# Designing a minibinder against a bacterial DUF7674 domain-containing protein

Target sequence: MGRDRIIIKDQFIDQLVAVCPSFGASWQRFKMEWIGNPVLSEDDGDGTLPHYLLLSDLANHLIGLLERGETESFPAIFGVVEDWVVHGEHYVSEAAIVGLLEDLTAPHRYTTSHPSRFIPWLGPESIKWWSEVIDFWKRLDSGNFRPLAID

Starting binder sequence: SQESRQEIIAKLIRLLALAEAGAPDEELEAVIEEIEEIAAADGGISLRGVREIIDMTLEQAANN

A model of the two together, with the target as the first chain:
Amino acid sequence: MGRDRIIIKDQFIDQLVAVCPSFGASWQRFKMEWIGNPVLSEDDGDGTLPHYLLLSDLANHLIGLLERGETESFPAIFGVVEDWVVHGEHYVSEAAIVGLLEDLTAPHRYTTSHPSRFIPWLGPESIKWWSEVIDFWKRLDSGNFRPLAID
Amino acid sequence: SQESRQEIIAKLIRLLALAEAGAPDEELEAVIEEIEEIAAADGGISLRGVREIIDMTLEQAANN
């Protein structure tokens, strides 16, 4: 099945904030910090922003929600993440996997929980890539948290 | 952290200035290493994100 609609990098963060309004302030501060920054190209709009830094902030935000038990919106949020993986242009799909999911697998970001707590909300393609990221960490690190990843 | 982000931005500005001035690759790489070390020590800043910005900064310098 081919893609009917392509999610582009100018739009994908707004799509997420629509179902995760608590991240909205972080997105606005990020835009204020980076739009017009002289170290970036002069291109206008959201497409020239360092989205991987923003996705690191999103990972921390979602972990915070998880650890406070504020998971009411997680089905919608991870539905959007699944849409990024499946229907995103190359940049968006890659950012979903190695920008967001990879950061969610990082145990040092957690205080009272661990990465496996996110697994129940991942869509089918997201869980497939989650497993690939865990296997990647296993190959690079001799087993720090691999036993926790697939329960 | 906010402090780490501000420090990274300051070093990106320095990287841009050195690259625009035609500084030797060794000088550029030293600043790049400093940026990456800040991100690695912070723990809440993506190294992939830092690499993305460094690449954007070097492309900006090349376009001038």

Every structure and effect described here comes from a computer model's assessment of the interface, and none is measured.

## Variant 1

What happens when the binder takes Ile45Ala and Ile53Glu together?

The predicted effect is strongly negative against the starting design, which remains the incumbent. Binder Ile53, on helix 3, rests against target Trp34, Pro50 and Leu53, whereas Ile45, in the preceding loop, only grazes the target. The model cannot place the variant reliably, so its new contacts are unknown. Burying a carboxylate in that nonpolar patch is a likely cost, though Ile45Ala may contribute.

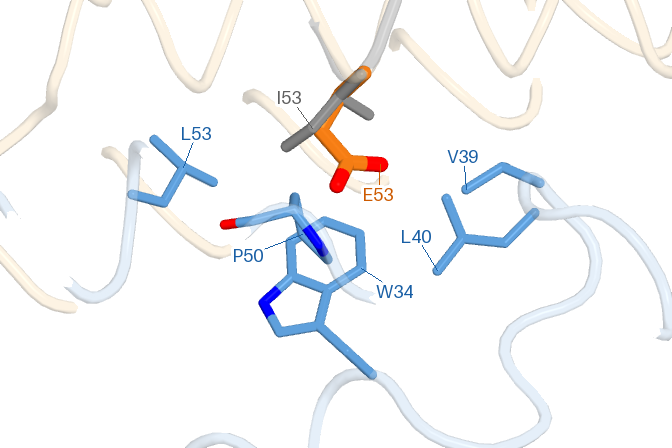
Ile53Glu, laid onto the starting pose, is shown near target Trp34, Pro50 and Leu53, with the old side chain gray, the new one orange and target residues blue. Throughout, dashed lines are the polar contacts of just the one model drawn; the text goes by what most predictions agree on, which may be fewer bonds.

## Variant 2

How does the binder respond to Leu12Ile and Gln60Asn?

It is less likely to bind, by the model. In the incumbent, Leu12 on helix 1 lies against target Val39, and Gln60 on helix 3 meets target Leu40 and Ser41 in the same loop. No dependable pose emerges for the variant. Isoleucine branches closer to the backbone and asparagine is one carbon shorter, so either could loosen the fit around this loop.

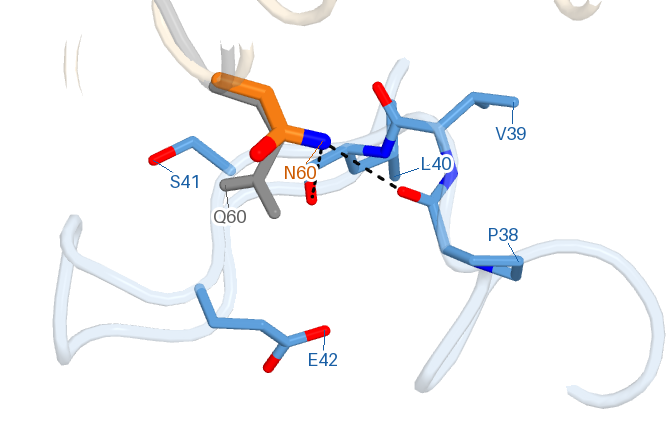
Gln60Asn is shown beside the target loop from Pro38 to Glu42.

## Variant 3

What do Ile45Val and Ser46Lys do in the binder's loop?

They are predicted to diminish binding. Both original residues make only glancing contact with the target, including its Leu53, Ser56 and Arg109. Those contacts do little to explain the loss, and the variant's placement is uncertain. A long lysine may be hard to accommodate where serine sits.

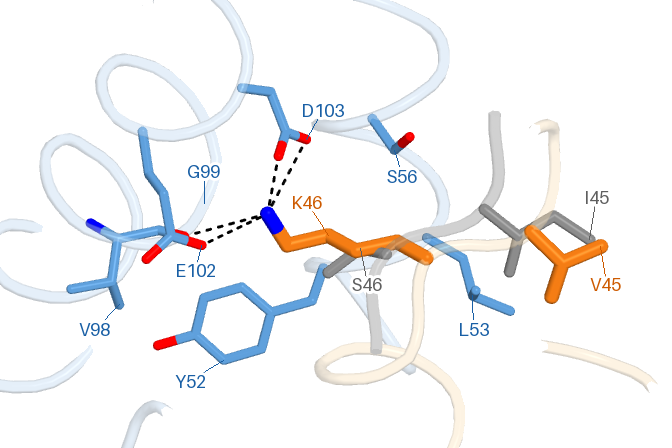
Ser46Lys and Ile45Val appear near target Tyr52, Leu53, Ser56 and Asp103.

## Variant 4

What comes of placing two leucines on helix 3, with Ile53Leu and Met56Leu?

Predicted binding falls sharply. The incumbent's Ile53 fits against target Trp34, Pro50 and Leu53, and its Met56 touches target Leu40; the variant has no trustworthy pose. Both positions stay hydrophobic, which suggests that side-chain shape matters at one or both.

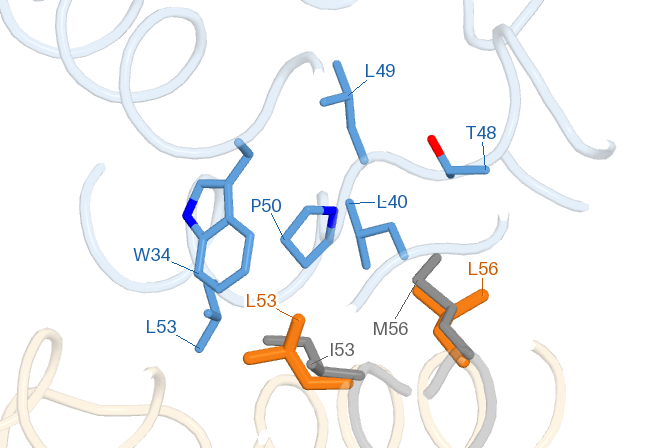
Ile53Leu and Met56Leu are drawn with target Trp34, Leu40, Pro50 and Leu53.

## Variant 5

How do Gln6Glu and Arg48Leu fare?

Their predicted effect is negative. Binder Gln6, on helix 1, only brushes target Glu33, but Arg48 on helix 3 lies along target Tyr52 and Val98 and forms a salt bridge with Glu102. The model finds no convincing arrangement for the variant. Leucine cannot keep the salt bridge, and the new glutamate might repel target Glu33, so both substitutions are suspects.

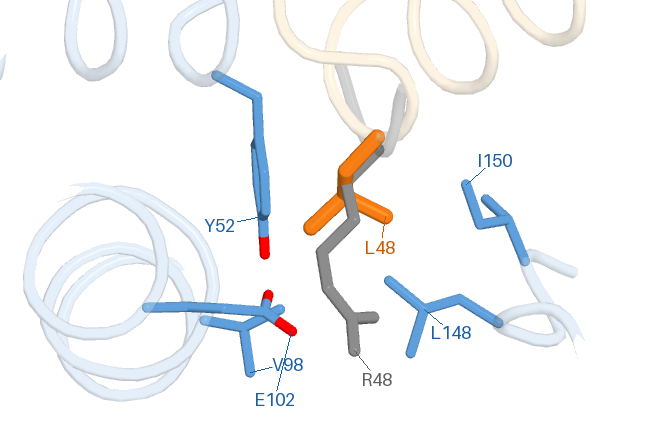
Arg48Leu is shown near target Tyr52, Val98 and Glu102.

## Variant 6

What is the effect of Leu12Tyr with Glu52Leu?

The model rates this variant less likely to bind and gives it no reliable pose. Binder Glu52, on helix 3, hydrogen-bonds to target Tyr91 and to the backbone of target His51 and Tyr52. A leucine side chain can make none of these bonds. Tyrosine may also be too bulky where binder Leu12 meets target Val39.

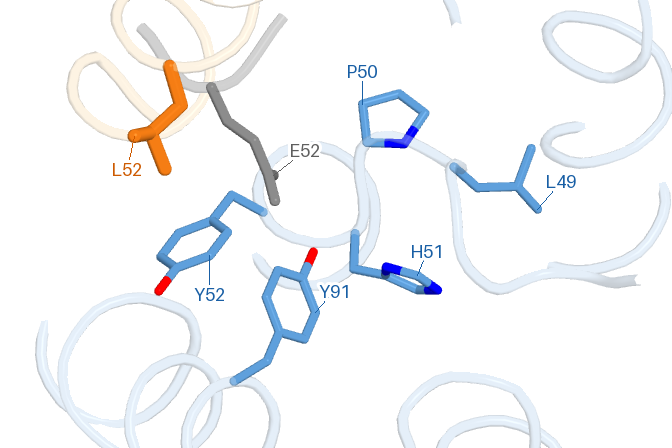
Glu52Leu is drawn among target Pro50, His51, Tyr52 and Tyr91.

## Variant 7

Where do Leu16Val and Arg48Met leave the design?

They are predicted to diminish binding greatly, and the bound arrangement becomes uncertain. Binder Leu16, on helix 1, touches target Val39, which the shorter valine may not reach. Methionine retains much of Arg48's length but has no charge to pair with target Glu102. Both uncharged replacements at position 48 accompany losses, consistent with a useful salt bridge, although neither is tested alone.

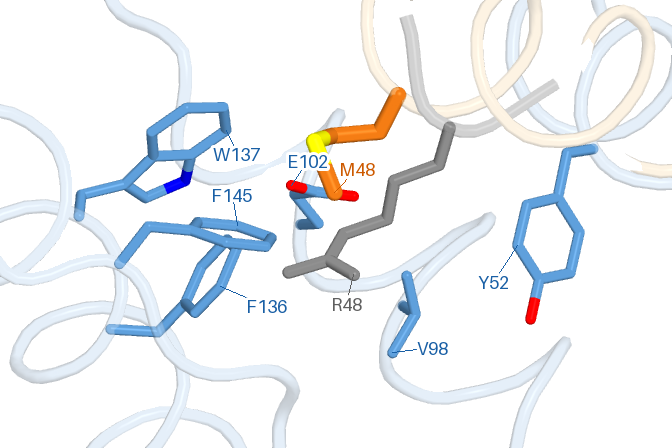
Arg48Met appears with target Tyr52, Val98, Glu102 and nearby aromatic residues.

## Variant 8

What does Gln60Lys do on its own?

It is predicted to boost binding, and this variant becomes the incumbent. Glutamine rests against target Leu40 and Ser41, while lysine extends along Pro38 through Ser41 and hydrogen-bonds to the backbone of Pro38 and Leu40. Binder Ile13 also gains a contact with target Val39. Lysine's reach and its ability to donate hydrogen bonds to backbone carbonyls probably suit this loop.

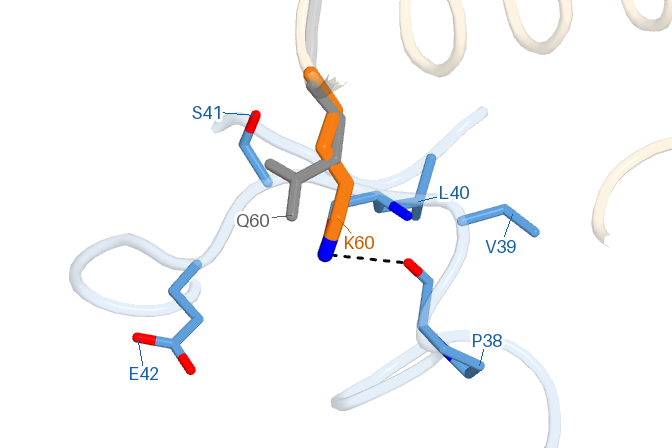
Gln60Lys is shown alongside target Pro38, Val39, Leu40 and Ser41.

## Variant 9

How does the new incumbent take Ile53Asn and Lys60Ala?

The predicted effect is strongly negative, with no credible pose. Asparagine puts a polar amide where binder Ile53 meets target Trp34, Pro50 and Leu53. Alanine removes the side chain that bonds to the backbone of target Pro38 and Leu40. Either change could account for the drop.

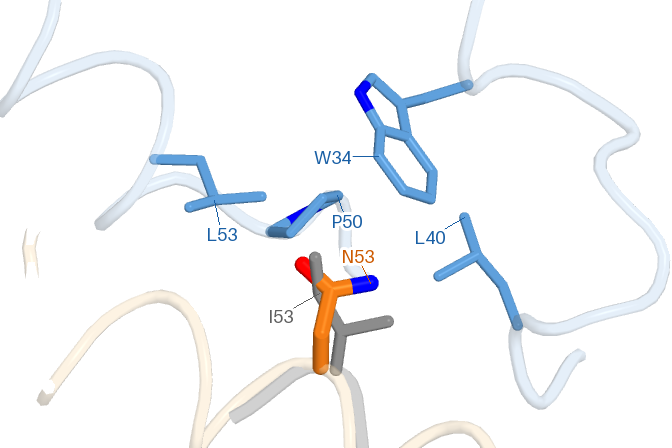
Ile53Asn is drawn with target Trp34, Leu40, Pro50 and Leu53.

## Variant 10

What follows from Ile13Leu and Pro24Ser?

The design is more likely to bind, by the model, and both substitutions carry forward. On helix 1, Ile13 touches only target Val39, whereas Leu13 reaches Pro38 as well. Binder Lys60 meanwhile gives up its packing against those two residues but keeps its hydrogen bonds. Position 24, in a binder loop, has no lasting target contact before or after. Leu13 offers the more visible explanation, but its contribution is not isolated.

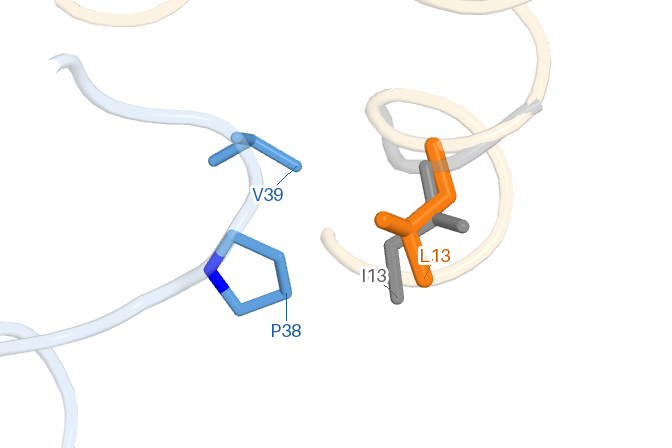
Ile13Leu appears beside target Pro38 and Val39.

## Variant 11

What happens with Leu12Tyr and Lys60Met?

Modelled binding drops steeply, and the variant cannot be placed with confidence. Methionine is roughly as long as lysine but lacks the amino group that can bond to the backbone of target Pro38 and Leu40. Tyrosine again brings a large ring to binder Leu12's contact with target Val39. Lost hydrogen bonds, crowding or both may be responsible.

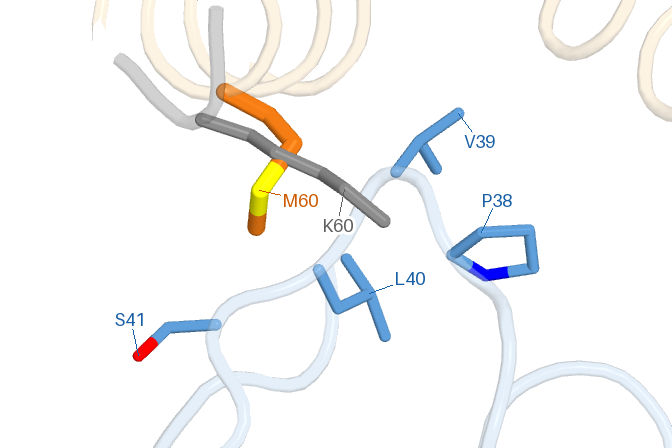
Lys60Met is shown by target Pro38, Val39, Leu40 and Ser41.

## Variant 12

How does Leu12Met alone compare with the incumbent?

It is far less likely to bind, by the model. Binder Leu12 sits against target Val39, and with methionine there the complex has no dependable pose. This single substitution shows that hydrophobicity alone does not satisfy the model at position 12. Leucine's branched shape probably fits better than a longer, more flexible chain.

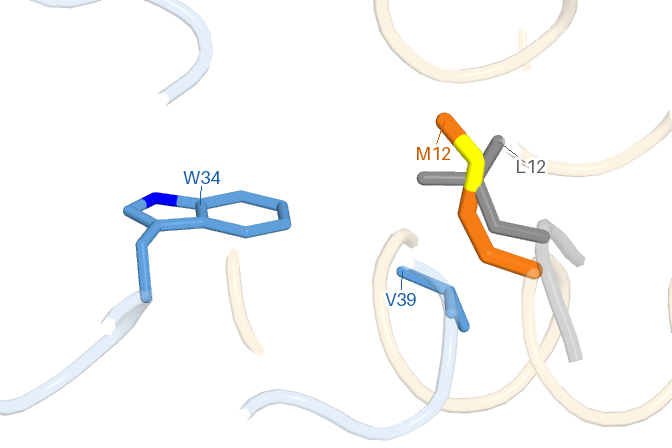
Leu12Met is drawn next to target Trp34 and Val39.

## Variant 13

What do Ala10Gln and Asp25Glu bring?

The predicted effect is about neutral, so the incumbent stays. Position 10 on helix 1 and position 25 on helix 2 make no persistent target contact in either form, which probably explains the tolerance. Binder Arg5 loses a contact with target Leu53 at no evident cost.

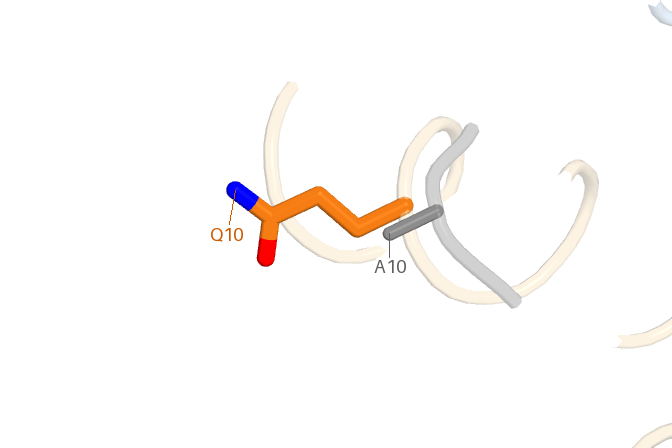
Ala10Gln is shown with no target residue close enough to draw.

## Variant 14

How does the pairing of Leu47Arg and Ile53Val turn out?

It is predicted to boost binding, and both helix 3 substitutions enter the incumbent. Val53 keeps the contacts with target Trp34, Pro50 and Leu53, while position 47 has no stable target contact as either residue. Binder Leu12 gains a contact with target Trp34, and binder Arg5 loses one with target Leu53.

Unlike the glutamate, leucine and asparagine tried at position 53, valine shares isoleucine's branching next to the backbone. Its smaller size may let the binder settle closer, though Arg47 could also contribute.

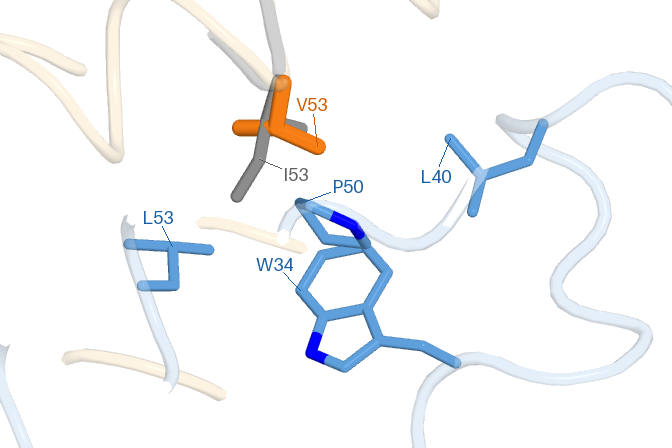
Ile53Val appears against target Trp34, Leu40, Pro50 and Leu53.

## Variant 15

What results from Gln2Arg and Leu12Gly on helix 1?

The predicted effect is strongly negative. Binder Leu12 nestles against target Trp34 and Val39, but glycine only skims Val39. Position 2 loses a faint contact with target Glu33. Farther away, binder Gly44 loses its backbone hydrogen bond to target Asn60, and binder Arg48 and Val53 lose packing against target Glu102 and Leu53, respectively. Removing the leucine side chain plausibly unsettles the wider interface, although Gln2Arg cannot be excluded.

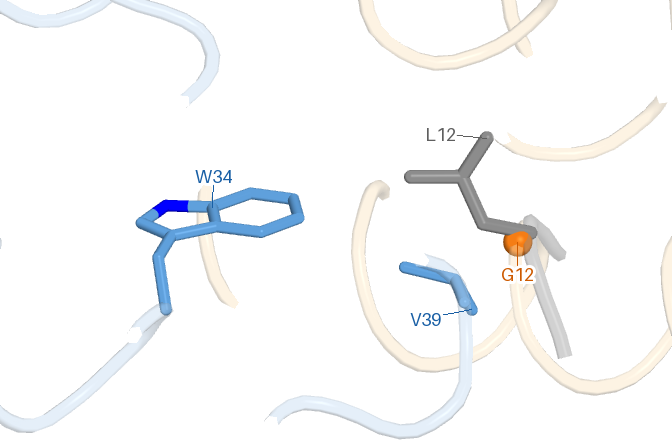
Leu12Gly is shown with target Trp34 and Val39.

## Variant 16

What do Arg47Gln and Glu52Gln do on helix 3?

Their predicted effect is positive, and both are kept. Position 47 still makes no sustained target contact. Gln52 preserves the packing against target Pro50 and Tyr52 and the hydrogen bonds to Tyr91 and the His51 and Tyr52 backbone, losing only the packing against Tyr91.

The contacts alone do not explain the gain. A neutral amide may be cheaper to bury than a carboxylate while making similar bonds, but the two substitutions are not tested separately.

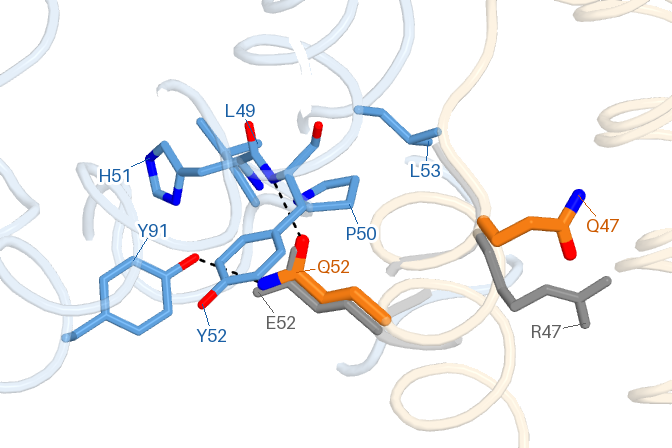
Glu52Gln and Arg47Gln are drawn with target Pro50, His51, Tyr52 and Tyr91.

## The resulting design

Variant 16 is the best overall, with a confidently modelled interface and far better predicted binding than the start. It carries Ile13Leu, Pro24Ser, Leu47Gln, Glu52Gln, Ile53Val and Gln60Lys.

Final binder sequence: SQESRQEIIAKLLRLLALAEAGASDEELEAVIEEIEEIAAADGGISQRGVRQVIDMTLEKAANN

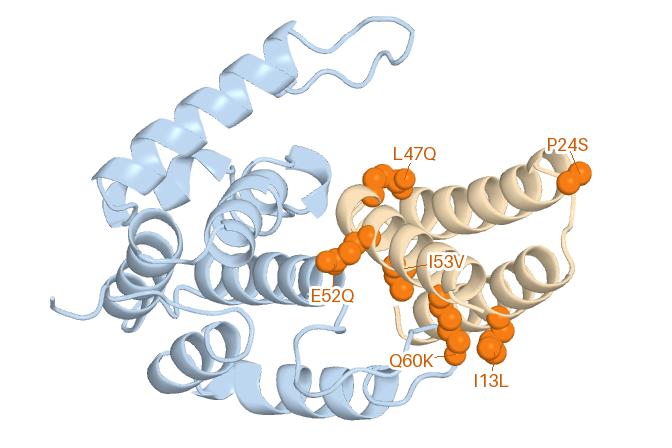
The final complex is shown with the target pale blue, the binder pale orange and side chains that differ from the start as orange spheres.

## What does this target want from a binder?

The predictions favor closely fitted nonpolar side chains around target Trp34, Pro38, Val39, Pro50 and Leu53. These are leucines at binder positions 12 and 13 and a compact, beta-branched residue such as valine at 53, with Met56 covering target Leu40 and Thr48 through Pro50.

They also favor polar groups around that patch. Binder Lys60, the only gain isolated by a single substitution, bonds to the backbone of target Pro38 and Leu40. Binder Gln52 bonds to target Tyr91 and the His51 and Tyr52 backbone. Binder Arg48 and Arg5 form salt bridges with target Glu102 and Asp57, respectively, and the binder's loop backbone at Gly43, Gly44 and Ser46 engages target His108, Ser56 and Asn60.

The predictions argue against replacing Leu12, even with methionine. On the weaker evidence of paired substitutions, they also disfavor polar residues or leucine at 53, nonpolar residues at 48, 52 or 60, and the changes tried at loop positions 45 and 46. Binder positions 10, 24, 25 and 47, which lack steady contact with the target, appear more tolerant.